# Antibody variants against the acidic loop of a DUF2158 protein

An aspartate sits beside a glycine in the middle of an unusual loop, where acidic residues alternate with isoleucines. The loop belongs to our target, a DUF2158 domain-containing protein from Pseudomonadota, and it presents an antibody Fv with charge and hydrophobic surface side by side. All structures and binding outcomes here are computed predictions, not laboratory measurements.

Target sequence: MSNDSLFSVGDIVTLKSGGPAMTVMEVNTEPNIDIDGDIEIDANGRTVYVPNGNYTCQWFAGKKLESGVFPKESLLAVENNK

Starting Fv: VH: QVQLQESGPGLVKPSETLSLTCTVSGFSSSRYAVHWVRQAPGKGLEWLGVINKKGIPSYNTPFTSRLTISVDTSKNQFSLKLSSVTAADTAVYYCARIGDTAFAHWGQGTLVTVSS VL: EIVLTQSPDFQSVTPKEKVTITCRASQSIGSWLHWYQQKPDQSPKLLIKHASTLESGIPSRFSGSGSGTDFTLTINSLEAEDAATYYCQQVWDQPLTFGQGTKLEIK

Structure prediction before any mutation:
């Protein structure tokens, strides 16, 4: 379950309050912390990262490309994945 | 009370092996990771590596061929060995225990000088 | 490897003034940054955890802020005992790395 996230890169979302459709550009992550307070390392010696509940999204305001970071609780899916 | 104390020889000859011990009290070596950090005189802090509670070490990349970090849980002692030393390895060596990912507890450090 | 760059390297400060030290990371590290104080011939002492959480026993004149790549340690109303070298440390990824240090002296 460590890579389960509500949205994926490429999904189209909007804020629950309205506004333009946005493209998810990144599922934001953070280091997973083990019960001893140390960074979790996988079998290959790499840091384990887990979704942190935030997403980096982009949208156009006219011709200007905008970007922002949004918590999952503020976002709705705009379309089915077809 | 959590305490860490580094010990070892103060002088090591070039090409030989630097060997240090970190003796801990106030916590069990079988339950906490211990990190090693060094500081060359007048310089900043350099992370060397860690040994986790399962006794598995991880090393900073430049040291992977020369560094061994280990633990003896029956003695509550951690050990560091650095082989093939040069003058660049002259430093104060610290052991430290984490709390909430931060180094909340440090030993007092021990200076190791590499000189002929 | 994540590089942390502190600014300034050195600052001479009058007591009771506000001091600001910055740490910039070479990539986003969220809030996974800690601050330490080190006085001559002493071990580092933890001041701030996770960018902004004051460690128990540390005077409230110390505070931290920031996330992502830009972080700040603030000492409000500097005291003479605050003369020391300050280090930021990231714990986002191994190898763990420290900034190069900022030395504060009292005028």

H: and L: mark the antibody's heavy and light chains, and residues without a prefix belong to the target. Numbering is sequential along each chain.

At the start, H:K53 forms a salt bridge with that aspartate, D36, while H:T101 rests on I33 and shares a backbone hydrogen bond with G37. L:W32 and L:W92 lie against E30 and P31, L:D93 hydrogen-bonds to T47 and Y49, and L:Q94 meets I41. Each variant is made from, and compared with, the best design so far, called the working design.

## L:W32V

L:W32V is inferior to the starting design by the score. In CDR-L1, the tryptophan spreads across E30, P31 and I33, but with valine the model finds no reliable placement for the complex. A small branched side chain probably cannot cover this patch, so the tryptophan stays.

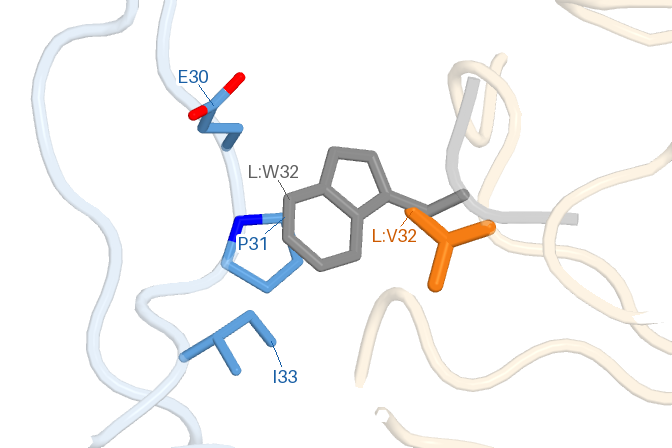
L:W32V beside E30, P31 and I33, with the old side chain in gray, the new one in orange and target residues in blue. Throughout, dashed lines are the polar contacts of just the one model drawn; some don't hold up in repeat predictions, and the text doesn't count them.

## H:G99T

The calculation favors H:G99T, which joins the working design. Neither glycine nor threonine keeps a consistent contact with the target from this CDR-H3 position, so contacts do not explain the gain. Threonine allows fewer backbone conformations and may help the loop hold its shape.

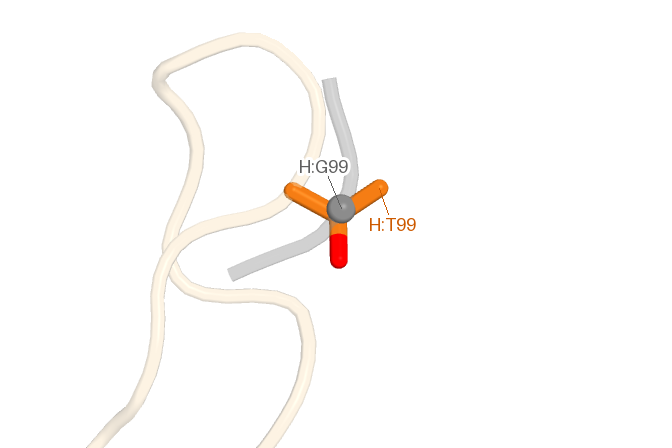
H:G99T, with no target residue near enough to draw.

## L:W92F

L:W92F is about level by the score, and the tryptophan is kept. Phenylalanine in this CDR-L3 position gives up E30 but retains the packing on P31 and Y49 and the backbone hydrogen bond to Y49. Nearby light-chain contacts with T47 and I41 disappear, while the heavy chain picks up D38, A43 and G45. The smaller ring appears to do the essential work.

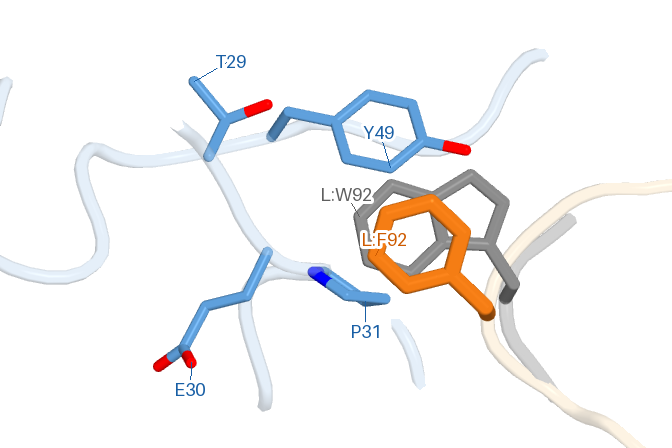
L:W92F with target residues T29, E30, P31 and Y49.

## L:W32F and L:D93S

Together, L:W32F and L:D93S are disfavored by the calculation. Phenylalanine still covers E30, P31 and I33, and H:T101 gains I39, but serine only grazes T47 and Y49, where the CDR-L3 aspartate makes hydrogen bonds. Losing those bonds is a plausible cost, though the pairing prevents assigning it to either substitution. Neither is kept.

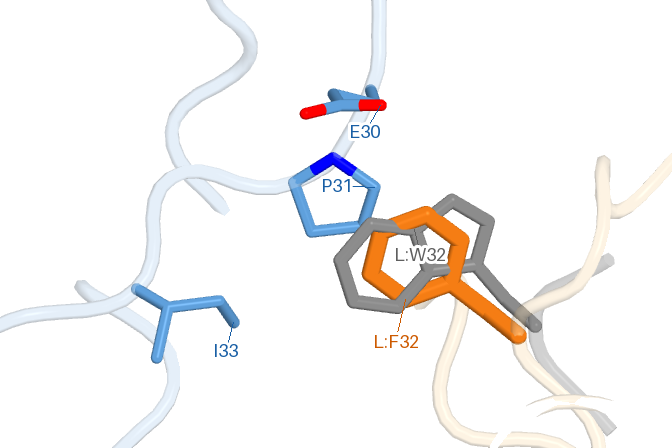
L:W32F with target residues E30, P31 and I33.

## H:P57T

H:P57T is far superior by the score and enters the working design. The CDR-H2 proline has no lasting target contact, and threonine merely brushes I41 and G45. More happens around it: H:N52 and H:I56 settle against I41, and H:A33 gains a backbone hydrogen bond to D38, although L:D93 loses its bond to T47. Removing proline's backbone constraint may let CDR-H2 fit around the hydrophobic I41.

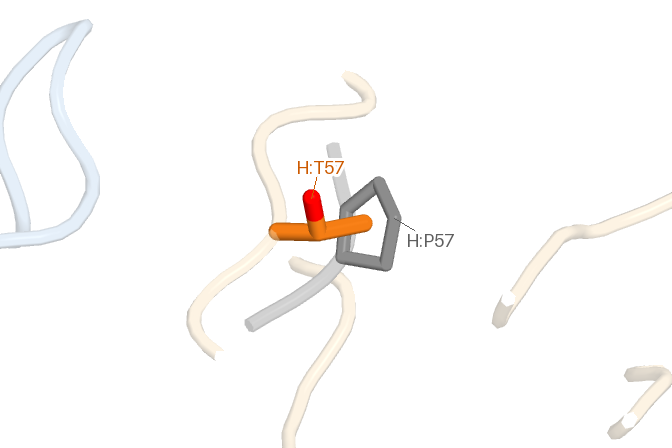
H:P57T, with no target residue within drawing range.

## H:R31S

H:R31S leaves the score essentially unchanged and is not adopted. In the working design, this CDR-H1 arginine forms a salt bridge with D36. Serine hardly reaches D36 or D38, but neighboring H:Y32 now lies against D36, perhaps offsetting the lost charge pair.

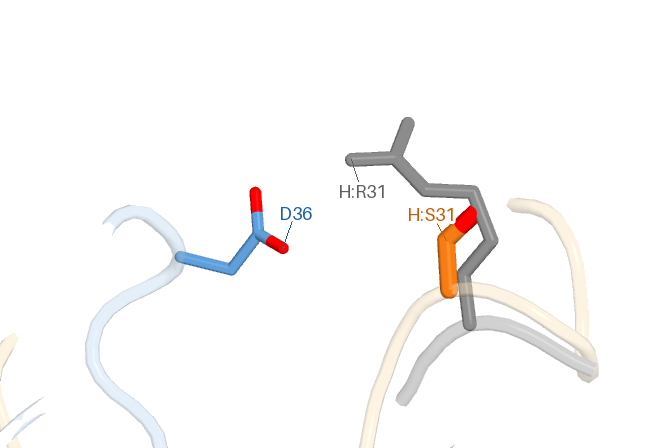
H:R31S with target residue D36.

## H:R31K

The calculation is indifferent to H:R31K, so arginine remains. Lysine preserves the salt bridge and also packs against D36, as suits another long, positive side chain. Since serine does about as well, the charge here seems to bring little net benefit.

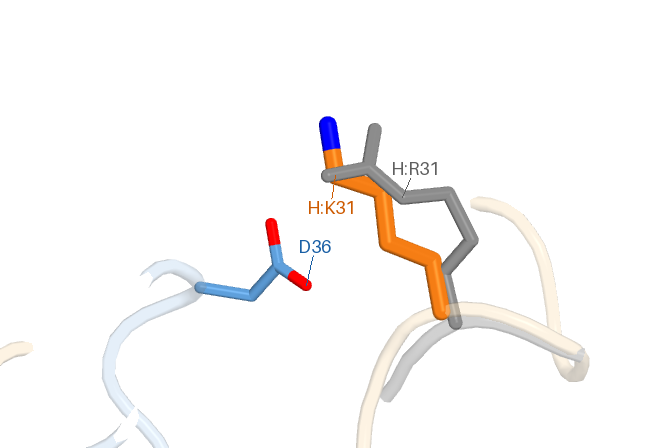
H:R31K with target residue D36.

## L:D93F

By the score, L:D93F is inferior, and it is set aside. Aspartate accepts a hydrogen bond from Y49, whereas phenylalanine has no polar group and makes only glancing contact. Next door, L:Q94 loses both its packing on I41 and its backbone hydrogen bond to T47. H:Y32 gains D36, apparently too little to make up for the disturbance in CDR-L3.

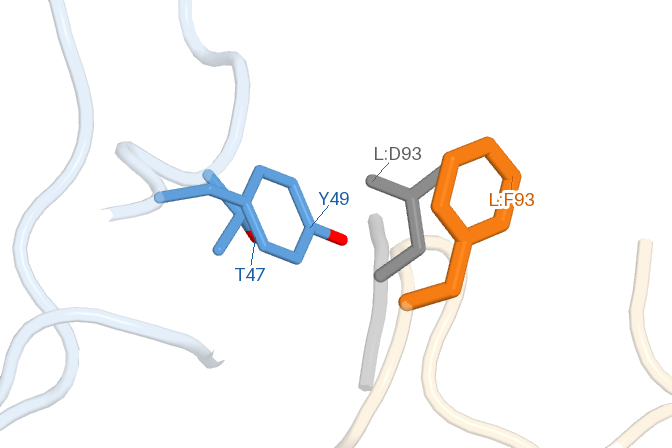
L:D93F with target residues T47 and Y49.

## L:D93Y

L:D93Y is disfavored by the calculation, and aspartate stays. Despite its hydroxyl, tyrosine does not recover the hydrogen bond to Y49. L:Q94 again loses I41 and T47, and H:I56 leaves D42, while H:Y32 gains D36. Taken with phenylalanine and serine, this suggests that the position suits a compact carboxylate.

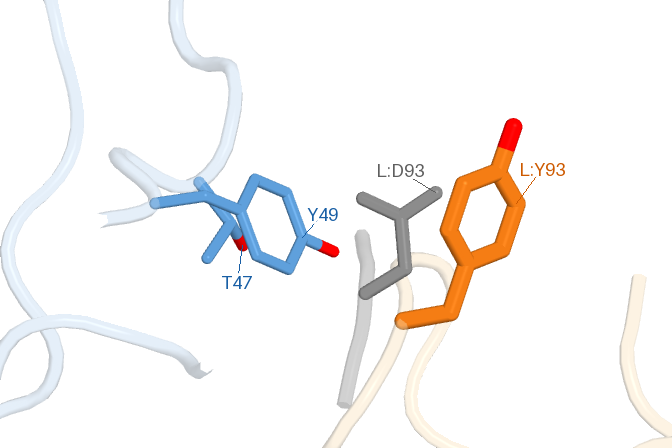
L:D93Y with target residues T47 and Y49.

## H:R31N and H:S58K

The combination of H:R31N and H:S58K is far inferior by the score and is dropped. Asparagine gives up the D36 salt bridge. In CDR-H2, serine fits against G45 and hydrogen-bonds to its backbone, while lysine scarcely touches it. H:I56 also loses D42 and A43, and T47 trades a bond with L:Q94 for one with L:D93. The tolerance of H:R31 for other residues points toward the long lysine as the problem, but this variant does not isolate it.

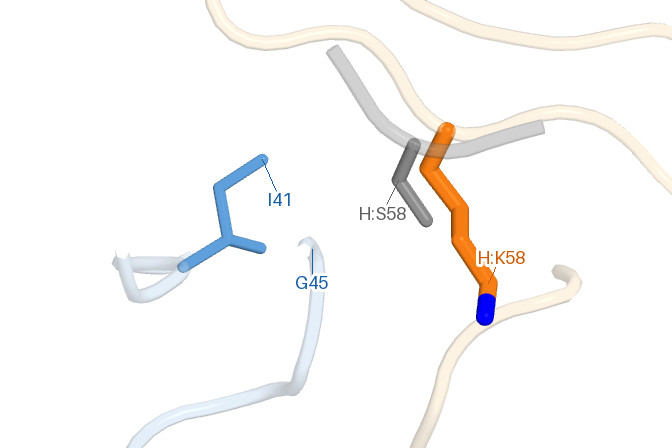
H:S58K with target residues I41 and G45.

## L:V91W

The calculation strongly disfavors L:V91W, so valine is retained. This CDR-L3 valine rests on I39, and tryptophan extends to D38 as well. Other contacts form with D36, D38 and T47, but H:A33 loses its backbone hydrogen bond to D38 and L:Q94 loses I41. The bulky ring probably crowds the target loop, showing that added contact need not mean a better fit.

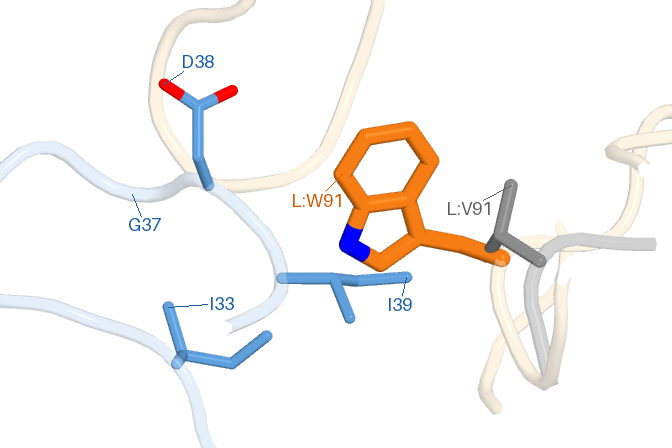
L:V91W with target residues I33, G37, D38 and I39.

## H:D100L and H:T101F

H:D100L with H:T101F is inferior by the score, and neither is carried forward. In CDR-H3, leucine skims G37 just as aspartate does, while phenylalanine keeps threonine's contact with I33 but loses I39. L:Q94 also loses its bond to T47, though CDR-H1 gains packing on D36 and D38. Threonine may fit the isoleucines better than a ring, but removing the aspartate could also matter.

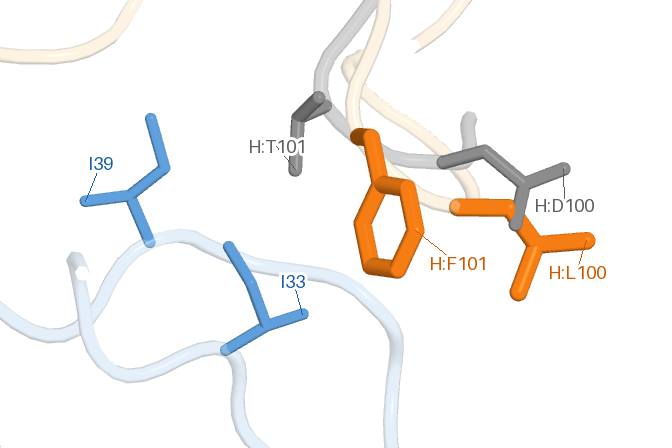
H:T101F and H:D100L with target residues I33 and I39.

## H:S58T

H:S58T is disfavored by the calculation, leaving serine in place. Threonine keeps a hydroxyl yet loses the hydrogen bond to the G45 backbone, making only faint contact with G45 and I41. H:I56 comes away from D42 and A43, and L:Q94 from I41. As with lysine, extra bulk seems to prevent a close approach, even when it is just a methyl group.

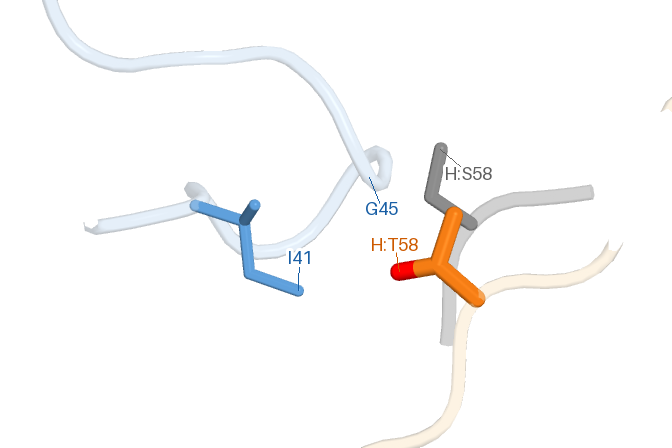
H:S58T with target residues I41 and G45.

## H:R31Y and L:W32R

Pairing H:R31Y with L:W32R gives a variant that is far inferior by the score, and it is discarded. The original residues supply a salt bridge to D36 and packing across E30, P31 and I33, while the variant's predicted complex is too uncertain to read. The resemblance to L:W32V suggests that losing the aromatic ring is responsible, although H:R31Y may contribute.

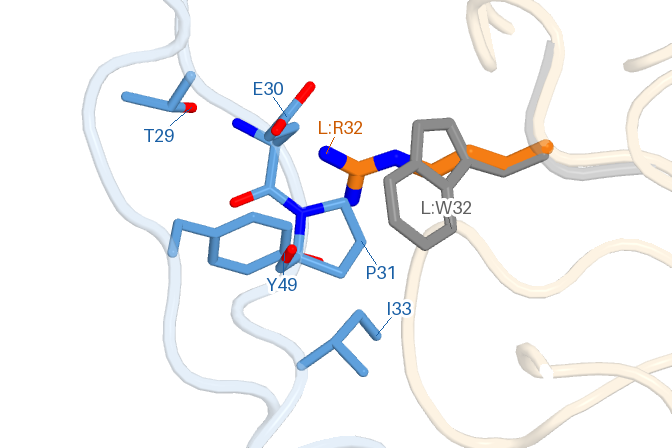
L:W32R laid onto the working design's pose, with target residues T29, E30, P31, I33 and Y49.

## H:I98M and L:Q94Y

H:I98M and L:Q94Y together are favored by the calculation, and both join the working design. In CDR-H3, isoleucine only skirts G37, D38 and I39, whereas the longer, flexible methionine packs against D38. In CDR-L3, tyrosine keeps glutamine's I41 contact and backbone hydrogen bond to T47, adds packing on I39 and T47, and hydrogen-bonds to the I39 backbone.

Elsewhere, H:Y32, H:A33 and H:S58 gain packing on D36, D38 and I41 respectively, while H:K53 loses a salt bridge to D34 and H:I56 leaves D42. A ring tipped with a hydroxyl seems well suited to isoleucines beside accessible backbone, but the gain can only be credited to the pair.

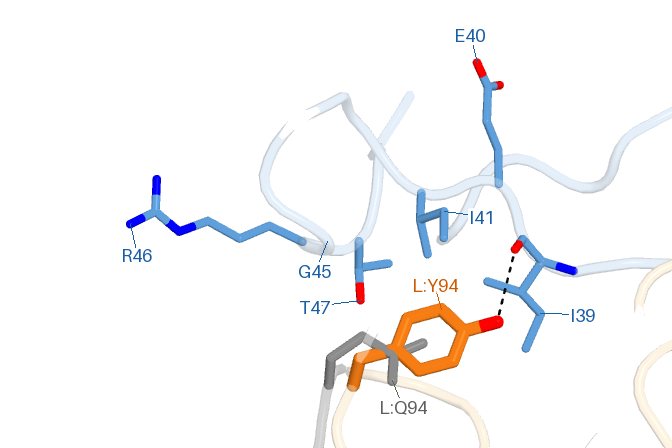
L:Q94Y with target residues I39, E40, I41, G45, R46 and T47.

## H:R31S in the updated working design

H:R31S again comes out about even by the score, and arginine is kept. Serine replaces the D36 salt bridge with a marginal contact, while H:K53 regains its bridge to D34. The acidic loop may offer alternative charge pairs of similar value.

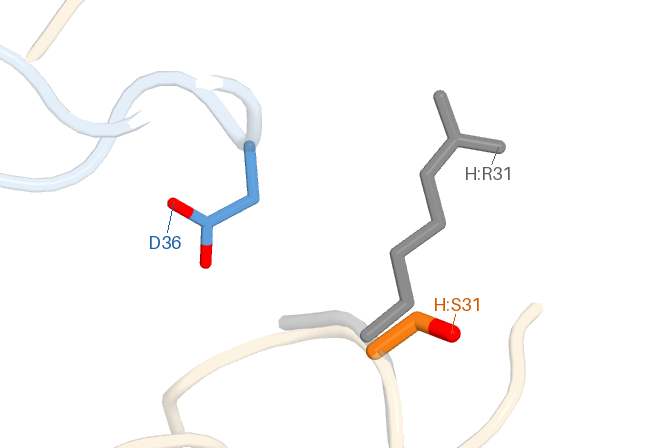
H:R31S beside target residue D36.

## The resulting design

The best design overall carries H:P57T, H:I98M, H:G99T and L:Q94Y. It is far superior to the start by the score, and its interface is predicted with confidence.

Final Fv: VH: QVQLQESGPGLVKPSETLSLTCTVSGFSSSRYAVHWVRQAPGKGLEWLGVINKKGITSYNTPFTSRLTISVDTSKNQFSLKLSSVTAADTAVYYCARMTDTAFAHWGQGTLVTVSS VL: EIVLTQSPDFQSVTPKEKVTITCRASQSIGSWLHWYQQKPDQSPKLLIKHASTLESGIPSRFSGSGSGTDFTLTINSLEAEDAATYYCQQVWDYPLTFGQGTKLEIK

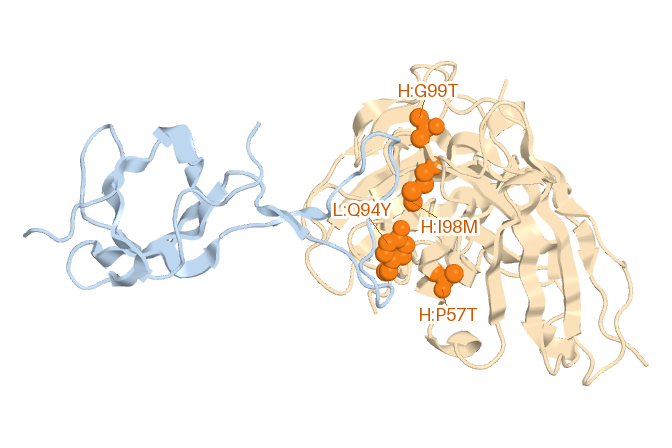
The whole final complex, with the target in pale blue, the binder in pale orange and side chains that differ from the start as orange spheres.

## What this target wants from a binder

The predictions favor aromatic cover around P31, with tryptophan at L:32 and either tryptophan or phenylalanine at L:92. Beside them, they prefer aspartate at L:93 for hydrogen bonds to T47 and Y49. Along the stretch from D38 to I41, they favor tyrosine at L:94 together with methionine at H:98, while compact L:V91 and H:T101 meet I39.

In CDR-H2, H:N52 and H:I56 pack against I41, and a small serine at H:58 reaches the G45 backbone. Threonine is preferred over proline at H:57 and over glycine at H:99, probably for loop shape. H:K53 and H:R31 pair with D36, though the arginine can become lysine or serine at little predicted cost.

The calculations argue against losing the ring at L:32, placing a large ring at L:91 or L:93, enlarging H:58, or combining hydrophobic substitutions at H:100 and H:101. Predicted binding is best when side chains cover the target's proline and isoleucines while leaving room for hydrogen bonds to its backbone.